A tyrosine flanked by proline and aspartate, in a loop just past a helix, is the landmark of this site on CutA, the divalent-cation tolerance protein from Hyphomicrobiales. The binder was an antibody Fv. All structures and binding effects described here were inferred by computation, not observed.

Target: MQQNDKPVFIYSTFPSKESAEGAGGRLVDQGLAACVNILPGMTSIYIWEGKRHQDSEVVMIVKTTAGLADRVIAEARRMHPYDNPALVVLPLAGGSAPFLDWIRQQTREPQTP

Starting Fv: VH: QVQLVQSGSELKKPGASVKVSCKASGYTFTSHKMNWVRQAPGQGLEWMGWIDTVTGEPTYAQGFTGRFVFSLDTSVSTAYLQISSLKAEDTAVYYCARRTGMIGPSDLSRGGFGVWGQGTTVTVSS VL: DIQMTQSPSTLSASVGDRVTITCRASQSVDKGLAWYQQKPGKAPKLLIYKASTLQSGVPSRFSGSGSGTEFTLTISSLQPDDFATYYCQQYMNIPLTFGQGTKLEIK

Structure prediction before any mutation:
């Protein structure tokens, strides 16, 4: 297995299910992701301008390969409603071989328009 | 002091091109996407799209995917809007704008456009 | 695309009046809604973001409320400086979209 071919997840957060579906759908359509999981119901707690905030958000998990991760991040940033969104590569310690093989088979470099 | 300063107004003929600049100061240029907003005479505000200042990748709203090009020169903290093959209907004020907010730990700007350029009037007439 | 519909299109009022402008989104935008004030020849000025959070430096007579699809901007006691055009905007989903505007005129 080539290092660029290793499956990875990419963790991101979105302000809405609709924005996550838009970004995730494009990533899958372009072959940059084998699939995405979109998990609503996440609560975000943070400090902004000296005040505590609490927001409802959505988690998106992208299933792709290490060699495509930078392209996934760039494309997701382009579509993301936030200016500097969370987009973090999660290495996998292992997994079911048929599922990991499927991720590799479903992903490819994006086609030029 | 966070500022966006745009280039001066332009008078153009149909078929010409124009390039509007938006120079940012007082913050890290790559911390925010740069938005472009059009306002035709007597009309409301229309989001044209943004450019990701980290990657240089633009996103255009529908209707702005042809003759409108966003670009950057990060060495001078400047975003550009180029309009080619100008038409009379391109007559408008063009604004650059940035969201309120700063780099947060995992979540970023949650605000509307808190910083605006002064606007650049492009007039297209014979 | 999320359509933002403001009402009324034009509002006439007197100094000291309480005024309310409404904004409806075609789909939920949760609290991702901003209000802007624009005077002729000037760039828009952010008044309120996150539906109800007052931008720094904005007078307290301005307030916002709502979430989901229905939002209001309220000016509790209208001042001469408040005669302007007001826009709502959702900023949570691309494309970002503005309402058509509400012109607030002196009666």
């Amino acid at each position: 297995m080539q290092q660029n071919d290793k499956p990875v997840f990419i963790y991101s957060t979105f302000p809405s299910k609709e924005s996550a579906e838009g970004a995730g759908g494009r990533l899958v359509d372009q072959g940059l992701a084998a699939c995405v999981n979109i998990l609503p119901g996440m609560t975000s707690i943070y400090i902004w301008e000296g005040k505590r905030h609490q927001d409802s958000e959505v988690v998106m998990i992208v299933k792709t390969t290490a060699g495509l991760a930078d392209r996934v991040i760039a494309e997701a940033r382009r579509m993301h409603p936030y200016d500097n969104p969370a987009l973090v590569v999660l290495p996998l310690a292992g997994g079911s071989a048929p599922f990991l093989d499927w991720i590799r088979q479903q992903t490819r470099e994006p086609q030029t328009p | 002091q966070v500022q966006l300063v745009q280039s001066g107004s332009e008078l153009k003929k149909p078929g010409a091109s124009v390039k509007v600049s938006c120079k940012a100061s007082g913050y890290t240029f790559t911390s925010h996407k740069m938005n472009w907003v059009r306002q035709a005479p007597g009309q409301g505000l229309e989001w044209m799209g943004w450019i990701d200042t980290v990657t240089g990748e633009p996103t255009y709203a529908q209707g702005f995917t042809g003759r409108f090009v966003f670009s950057l020169d990060t060495s001078v903290s400047t975003a550009y809007l180029q309009i080619s093959s100008l038409k009379a209907e391109d007559t408008a004020v063009y604004y650059c704008a940035r969201r309120t907010g700063m780099i947060g730990p995992s979540d970023l700007s949650r605000g509307g456009f808190g910083v605006w350029g002064q606007g650049t009037t492009v007039t297209v007439s014979s | 695309d999320i359509q933002m519909t403001q009402s009324p299109s034009t509002l006439s009022a007197s100094v000291g009046d309480r005024v309310t402008i409404t904004c409806r989104a075609s789909q939920s935008v949760d609290k991702g809604l901003a209000w802007y004030q624009q005077k002729p020849g000037k760039a828009p000025k952010l008044l309120i973001y996150k539906a109800s959070t007052l931008q720094s430096g904005v007078p307290s007579r301005f307030s916002g409320s709502g979430s989901g699809t229905e939002f209001t901007l309220t000016i509790s006691s209208l001042q001469p400086d408040d005669f302007a055009t007001y826009y709502c905007q959702q900023y949570m989903n691309i494309p970002l979209t503005f309402g058509q505007g509400t012109k607030l005129e002196i009666k």

Numbering is sequential along each chain. Binder residues carry a VH or VL label, and unlabelled residues belong to the target. The landmark Y82 lies in the H80–N84 loop, after a helix bearing R77 and R78. Nearby strands supply Y46, W48 and D55, and another loop adds P15 and S16. The starting Fv served as the first lead.

## Trial 1: VH R99E, S106N and R110K

All three mutations fell in CDR-H3. VH R99 had hydrogen-bonded to the P81 backbone and rested against D83, while VH S106 only grazed P85 and A86. VH R110 had contacted Y46 and Y82 and formed salt bridges with D55 and E57.

The variant was far less likely to bind, by the model, and was dropped. No reliable pose emerged. A glutamate beside D83 is a plausible cause, since it adds repulsion and cannot donate the backbone hydrogen bond, but no mutation was isolated.

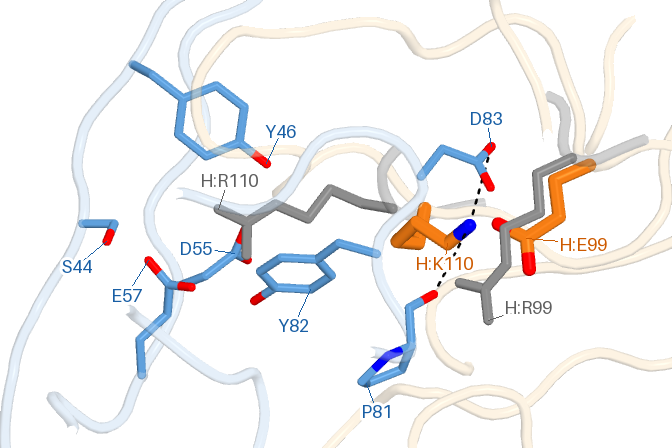
VH R110K and R99E near Y46, D55, E57 and P81–D83, with old side chains gray, new ones orange and target residues blue. These views use one predicted model apiece and draw its polar contacts as dashes; a bond that most other predictions lack is treated as absent in the text.

## Trial 2: VH K33E, P58Q and G101R

VH K33, in CDR-H1, had hydrogen-bonded to the backbones of R77, H80 and Y82 and touched D83. VH P58 and VH G101 only brushed R78 and W48, respectively.

The calculation strongly disfavored this set, which could not be placed with confidence. Lysine suits the exposed carbonyls at the end of a helix, whereas glutamate would repel them. That makes VH K33E the main suspect, though the other mutations may have contributed.

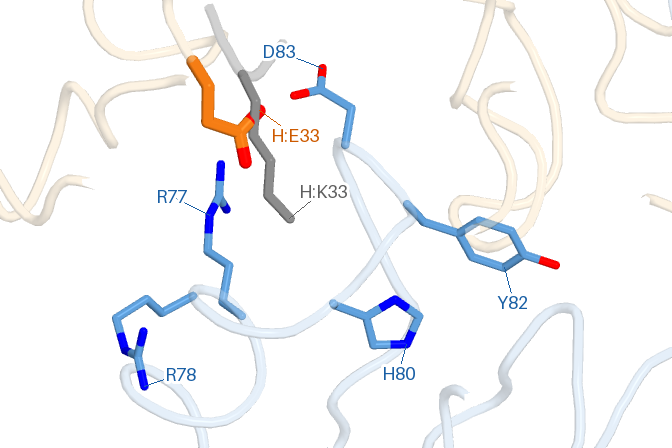
VH K33E with R77, R78, H80, Y82 and D83.

## Trial 3: VH R110L

Leucine replaced the arginine that paired with D55 and E57, lay against Y46 and hydrogen-bonded to Y82.

Predicted binding was essentially unchanged, and the starting Fv remained the current lead. The leucine kept only the packing against Y82. The salt bridges apparently added little, perhaps because they barely repaid the cost of stripping water from the charges.

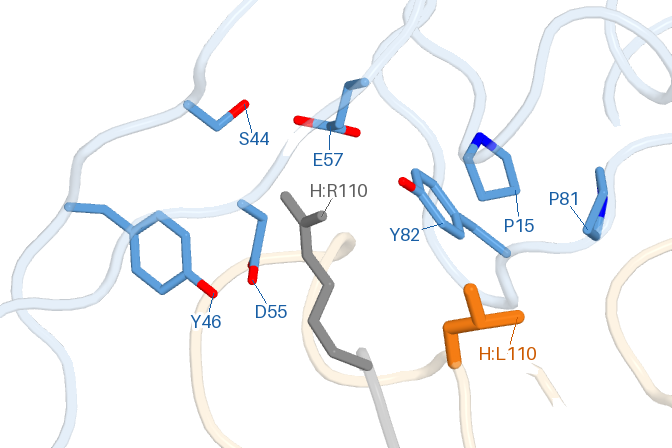
VH R110L with Y46, D55, E57 and Y82.

## Trial 4: VH G101I, VH S106D and VL Y49H

These positions were all peripheral. VH G101 skimmed W48, VH S106 skimmed P85 and A86, and the framework residue VL Y49 skimmed W48 and E49.

By the score, the variant was level with the current lead and was not kept. VH D106 hydrogen-bonded to T13 and the A86 backbone but sat near the like charge of E57. VH I101 still hardly reached W48, and VL H49 had no stable contact. Elsewhere, VH R99 gained a salt bridge with D83 while VL K50 lost its hydrogen bond to H53, so gains and costs may have cancelled.

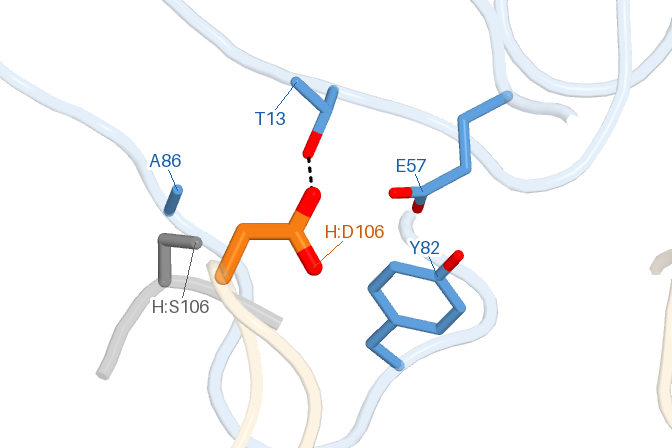
VH S106D with T13, E57, Y82 and A86.

## Trial 5: VH D52F

VH D52, in CDR-H2, had lain against R77 and formed a salt bridge with it.

Phenylalanine here was predicted to weaken binding severely, leaving no credible pose, and was discarded. This lone mutation suggests that R77 needs a small acidic partner, although the ring's bulk could matter as much as the lost charge.

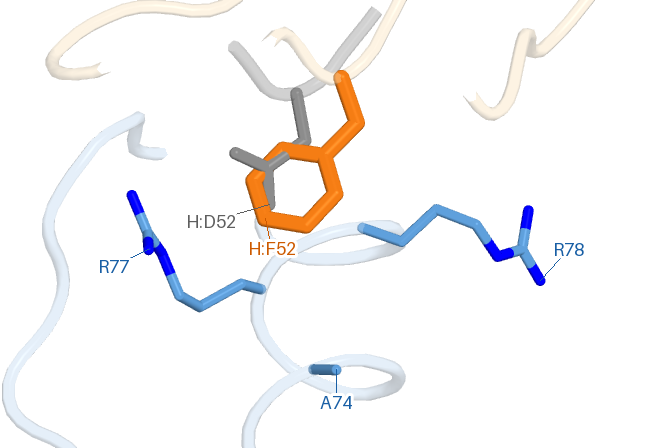
VH D52F with A74, R77 and R78.

## Trial 6: VH R99K, VH S109G and VL M92L

VH R99 had engaged the P81 backbone and D83, and VH S109 had lightly touched Y82 and D83. VL M92, in CDR-L3, had rested on P15.

This combination was expected to be a stronger binder and became the current lead. VH K99 kept the P81 hydrogen bond without packing against D83, VH G109 made no lasting contact, and VL L92 stayed on P15. Glycine may have let CDR-H3 settle more comfortably, but these contacts neither explain the gain nor single out a mutation.

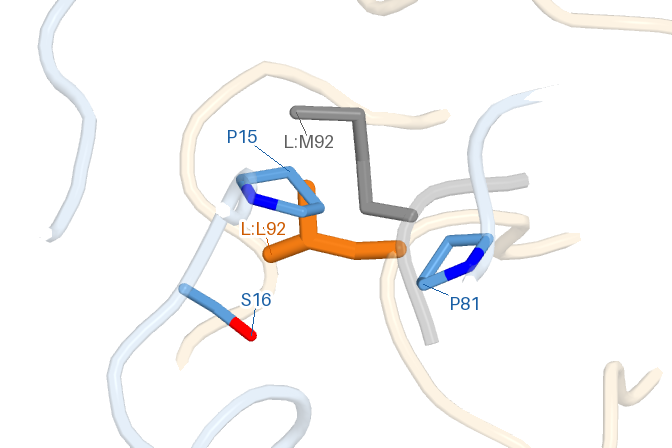
VL M92L with P15, S16 and P81.

## Trial 7: VH E57G

VH E57, in CDR-H2, had packed against R78 without forming a salt bridge.

Removing its side chain was favored by the calculation, and the mutation was carried forward into the current lead. The glycine scarcely touched R78, and VL N93 lost a hydrogen bond to the S19 backbone. The contacts offer no clear reason for the improvement. Possibly the glutamate had crowded R78, or glycine better suited the local backbone.

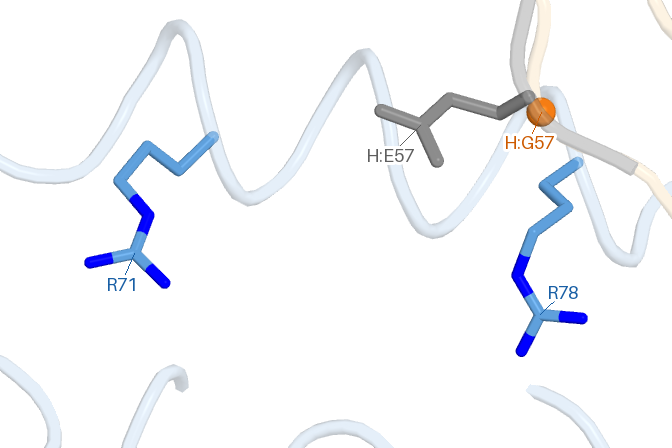
VH E57G with R71 and R78.

## Trial 8: VH D107N, VH L108E and VL N93A

In the current lead, VH D107 lay against Y82, VH L108 brushed D55 and Y82, and VL N93 hydrogen-bonded to S16.

The result was inferior by the score and was set aside. VH N107 still met Y82, but VH E108 pressed against Y46 and the like-charged D55, and VL A93 lost hold of S16. Repulsion, the missing hydrogen bond or both could have outweighed a new backbone bond from VH G104 to N84.

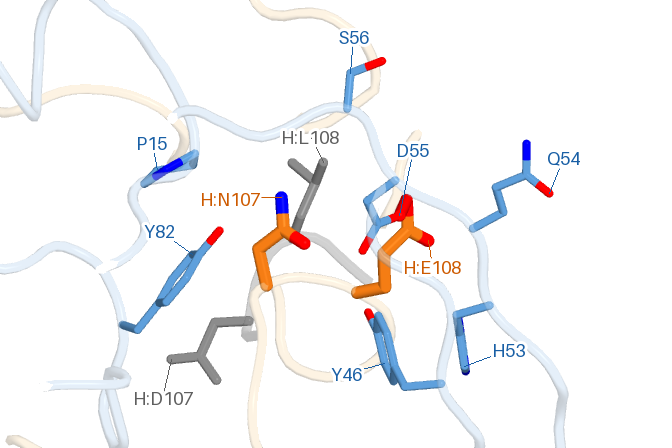
VH D107N and L108E with Y46, D55 and Y82.

## Trial 9: VH S31E, VH V54T and VL L92M

VH S31 had just reached D83, VH V54 had rested on R77, and VL L92 had covered P15 and S16.

Together the mutations were predicted to weaken binding, so the current lead stood. VH T54 added a hydrogen bond to R77, and VL N93 regained its bond to S19. However, VH E31 put an acid near D83, VL M92 covered only P15, and packing was lost between VH H32 and D83 and between VH P105 and Y46. Those costs may have outweighed the added bonds.

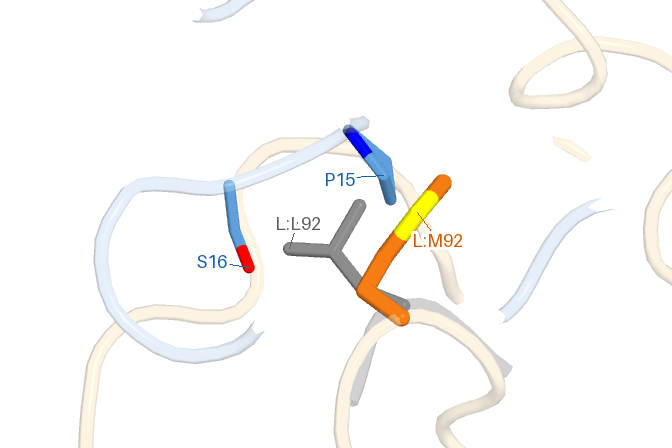
VL L92M with P15 and S16.

## Trial 10: VH I103R, G104S and L108R

Within CDR-H3, VH I103 had packed against N84, VH G104 had grazed W48, and VH L108 had grazed D55 and Y82.

The model found this variant about as likely to bind as the current lead, and it was not adopted. VH R108 formed a salt bridge with E57 and lay against Y46 and Y82, while VH S104 met W48. VH R103 left N84, and VH K33 lost its packing on D83. As in trial 3, a salt bridge to the acidic strand seemed to make little net difference.

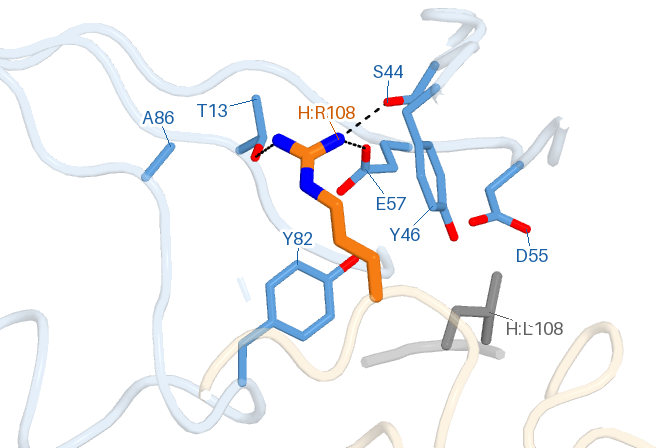
VH L108R with Y46, D55, E57 and Y82, the old binder laid onto the new pose.

## Trial 11: VH W50V, VH D52G and VL L92F

VH W50 had hydrogen-bonded to the R78 backbone and packed against H80 and P81. VH D52 had paired with R77, and VL L92 had sat on P15 and S16.

A much weaker binder was expected, with no dependable pose, and the set was rejected. Valine lacks tryptophan's broad ring and hydrogen-bond donor, and glycine cannot form the salt bridge. The loss of VH D52 fits trial 5, but each mutation's share is unknown.

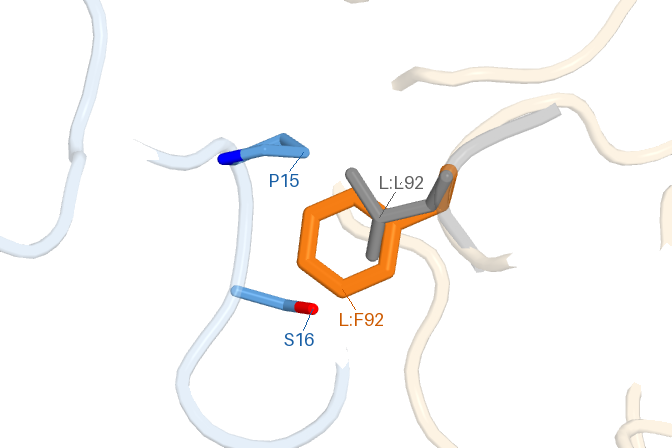
VL L92F with P15 and S16, the variant laid onto the earlier design's pose.

## Trial 12: VL D30G

VL D30, in CDR-L1, had made only a glancing contact with S56.

The calculation had no real preference, so the aspartate stayed. Glycine made no persistent contact, while VH L108 picked up P15 and VH K33 lost its packing on D83. This edge position probably contributed little.

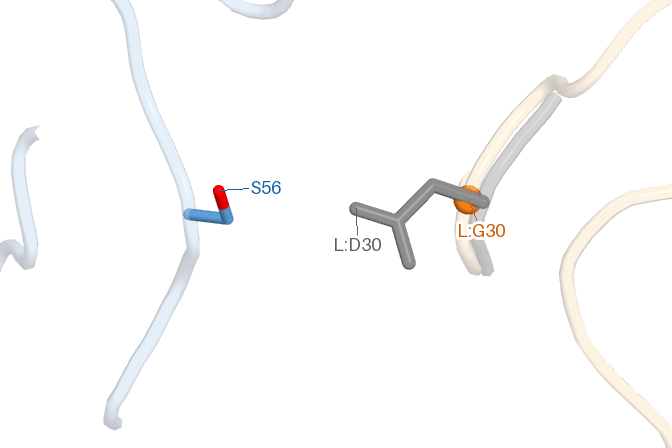
VL D30G with S56.

## Trial 13: VH K99N

VH K99 had donated a hydrogen bond to the P81 backbone.

Asparagine made binding less likely, by the model, and lysine was retained. VH N99 lost that bond and barely reached D83. VH H32 gained a hydrogen bond to D83, but VH K33, VH P105 and VL I94 lost packing on D83, Y46 and M79, respectively. Across the four residues tried here, a long, positive side chain seems the best fit.

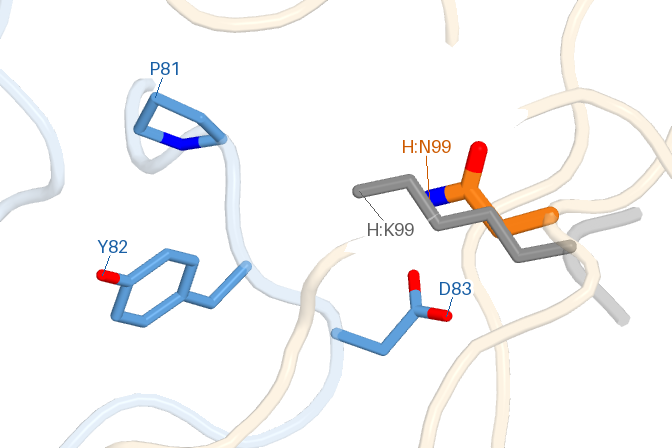
VH K99N with P81, Y82 and D83.

## Trial 14: VH S31F, VH G109L and VL L92D

VH S31 had skimmed D83, VH G109 had no regular partner, and VL L92 had rested against P15 and S16.

The variant was comparable by the score and did not displace the current lead. VH F31 brushed D83 and N84, VH L109 packed against W48, VL D92 kept P15, and VH H32 gained a hydrogen bond to D83. Unless the mutations offset one another, neither VH G109 nor VL L92 was essential.

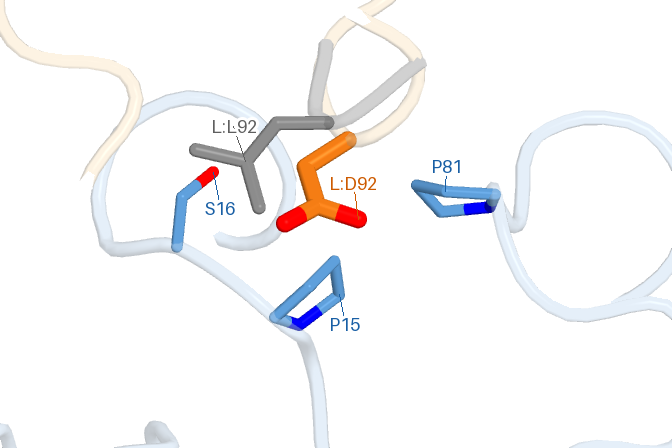
VL L92D with P15, S16 and P81.

## The resulting design

The best design came from trial 7 and carried VH E57G, VH R99K, VH S109G and VL M92L. It was far superior to the start by the score, with moderate confidence in its predicted interface.

Final Fv: VH: QVQLVQSGSELKKPGASVKVSCKASGYTFTSHKMNWVRQAPGQGLEWMGWIDTVTGGPTYAQGFTGRFVFSLDTSVSTAYLQISSLKAEDTAVYYCARKTGMIGPSDLGRGGFGVWGQGTTVTVSS VL: DIQMTQSPSTLSASVGDRVTITCRASQSVDKGLAWYQQKPGKAPKLLIYKASTLQSGVPSRFSGSGSGTEFTLTISSLQPDDFATYYCQQYLNIPLTFGQGTKLEIK

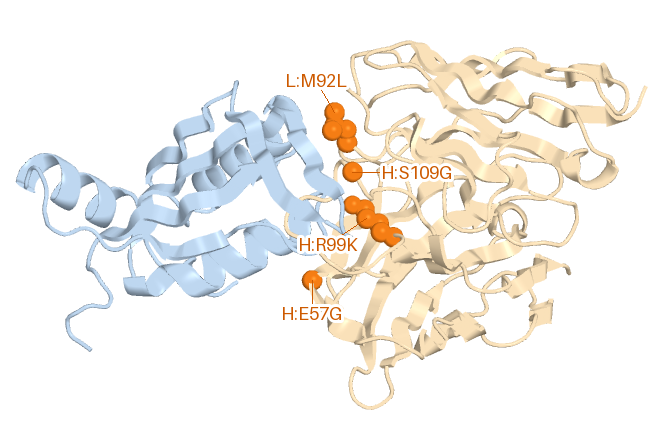
The whole final complex, with the target pale blue, the binder pale orange and side chains that differ from the start as orange spheres.

The predictions favor a binder that grips the helix end and loop from R77 to D83. The backbone there wants hydrogen-bond donors: lysines at VH 33 and VH 99, and tryptophan at VH 50, which also covers H80 and P81. R77 wants aspartate at VH 52, and beside R78 glycine was preferred to glutamate at VH 57. The evidence for VH 52, 57 and 99 includes single mutations, whereas VH 33 and 50 were changed only in combinations.

Around that core, the favored design used nonpolar side chains at VL 92 and VL 94 against P15 and M79, and a polar one at VL 93 for S16. The calculations argue against removing the core donors or the R77 salt bridge and, more tentatively, against adding acids beside D83 or D55. Salt bridges from CDR-H3 to the target's D55 and E57 brought no clear predicted benefit.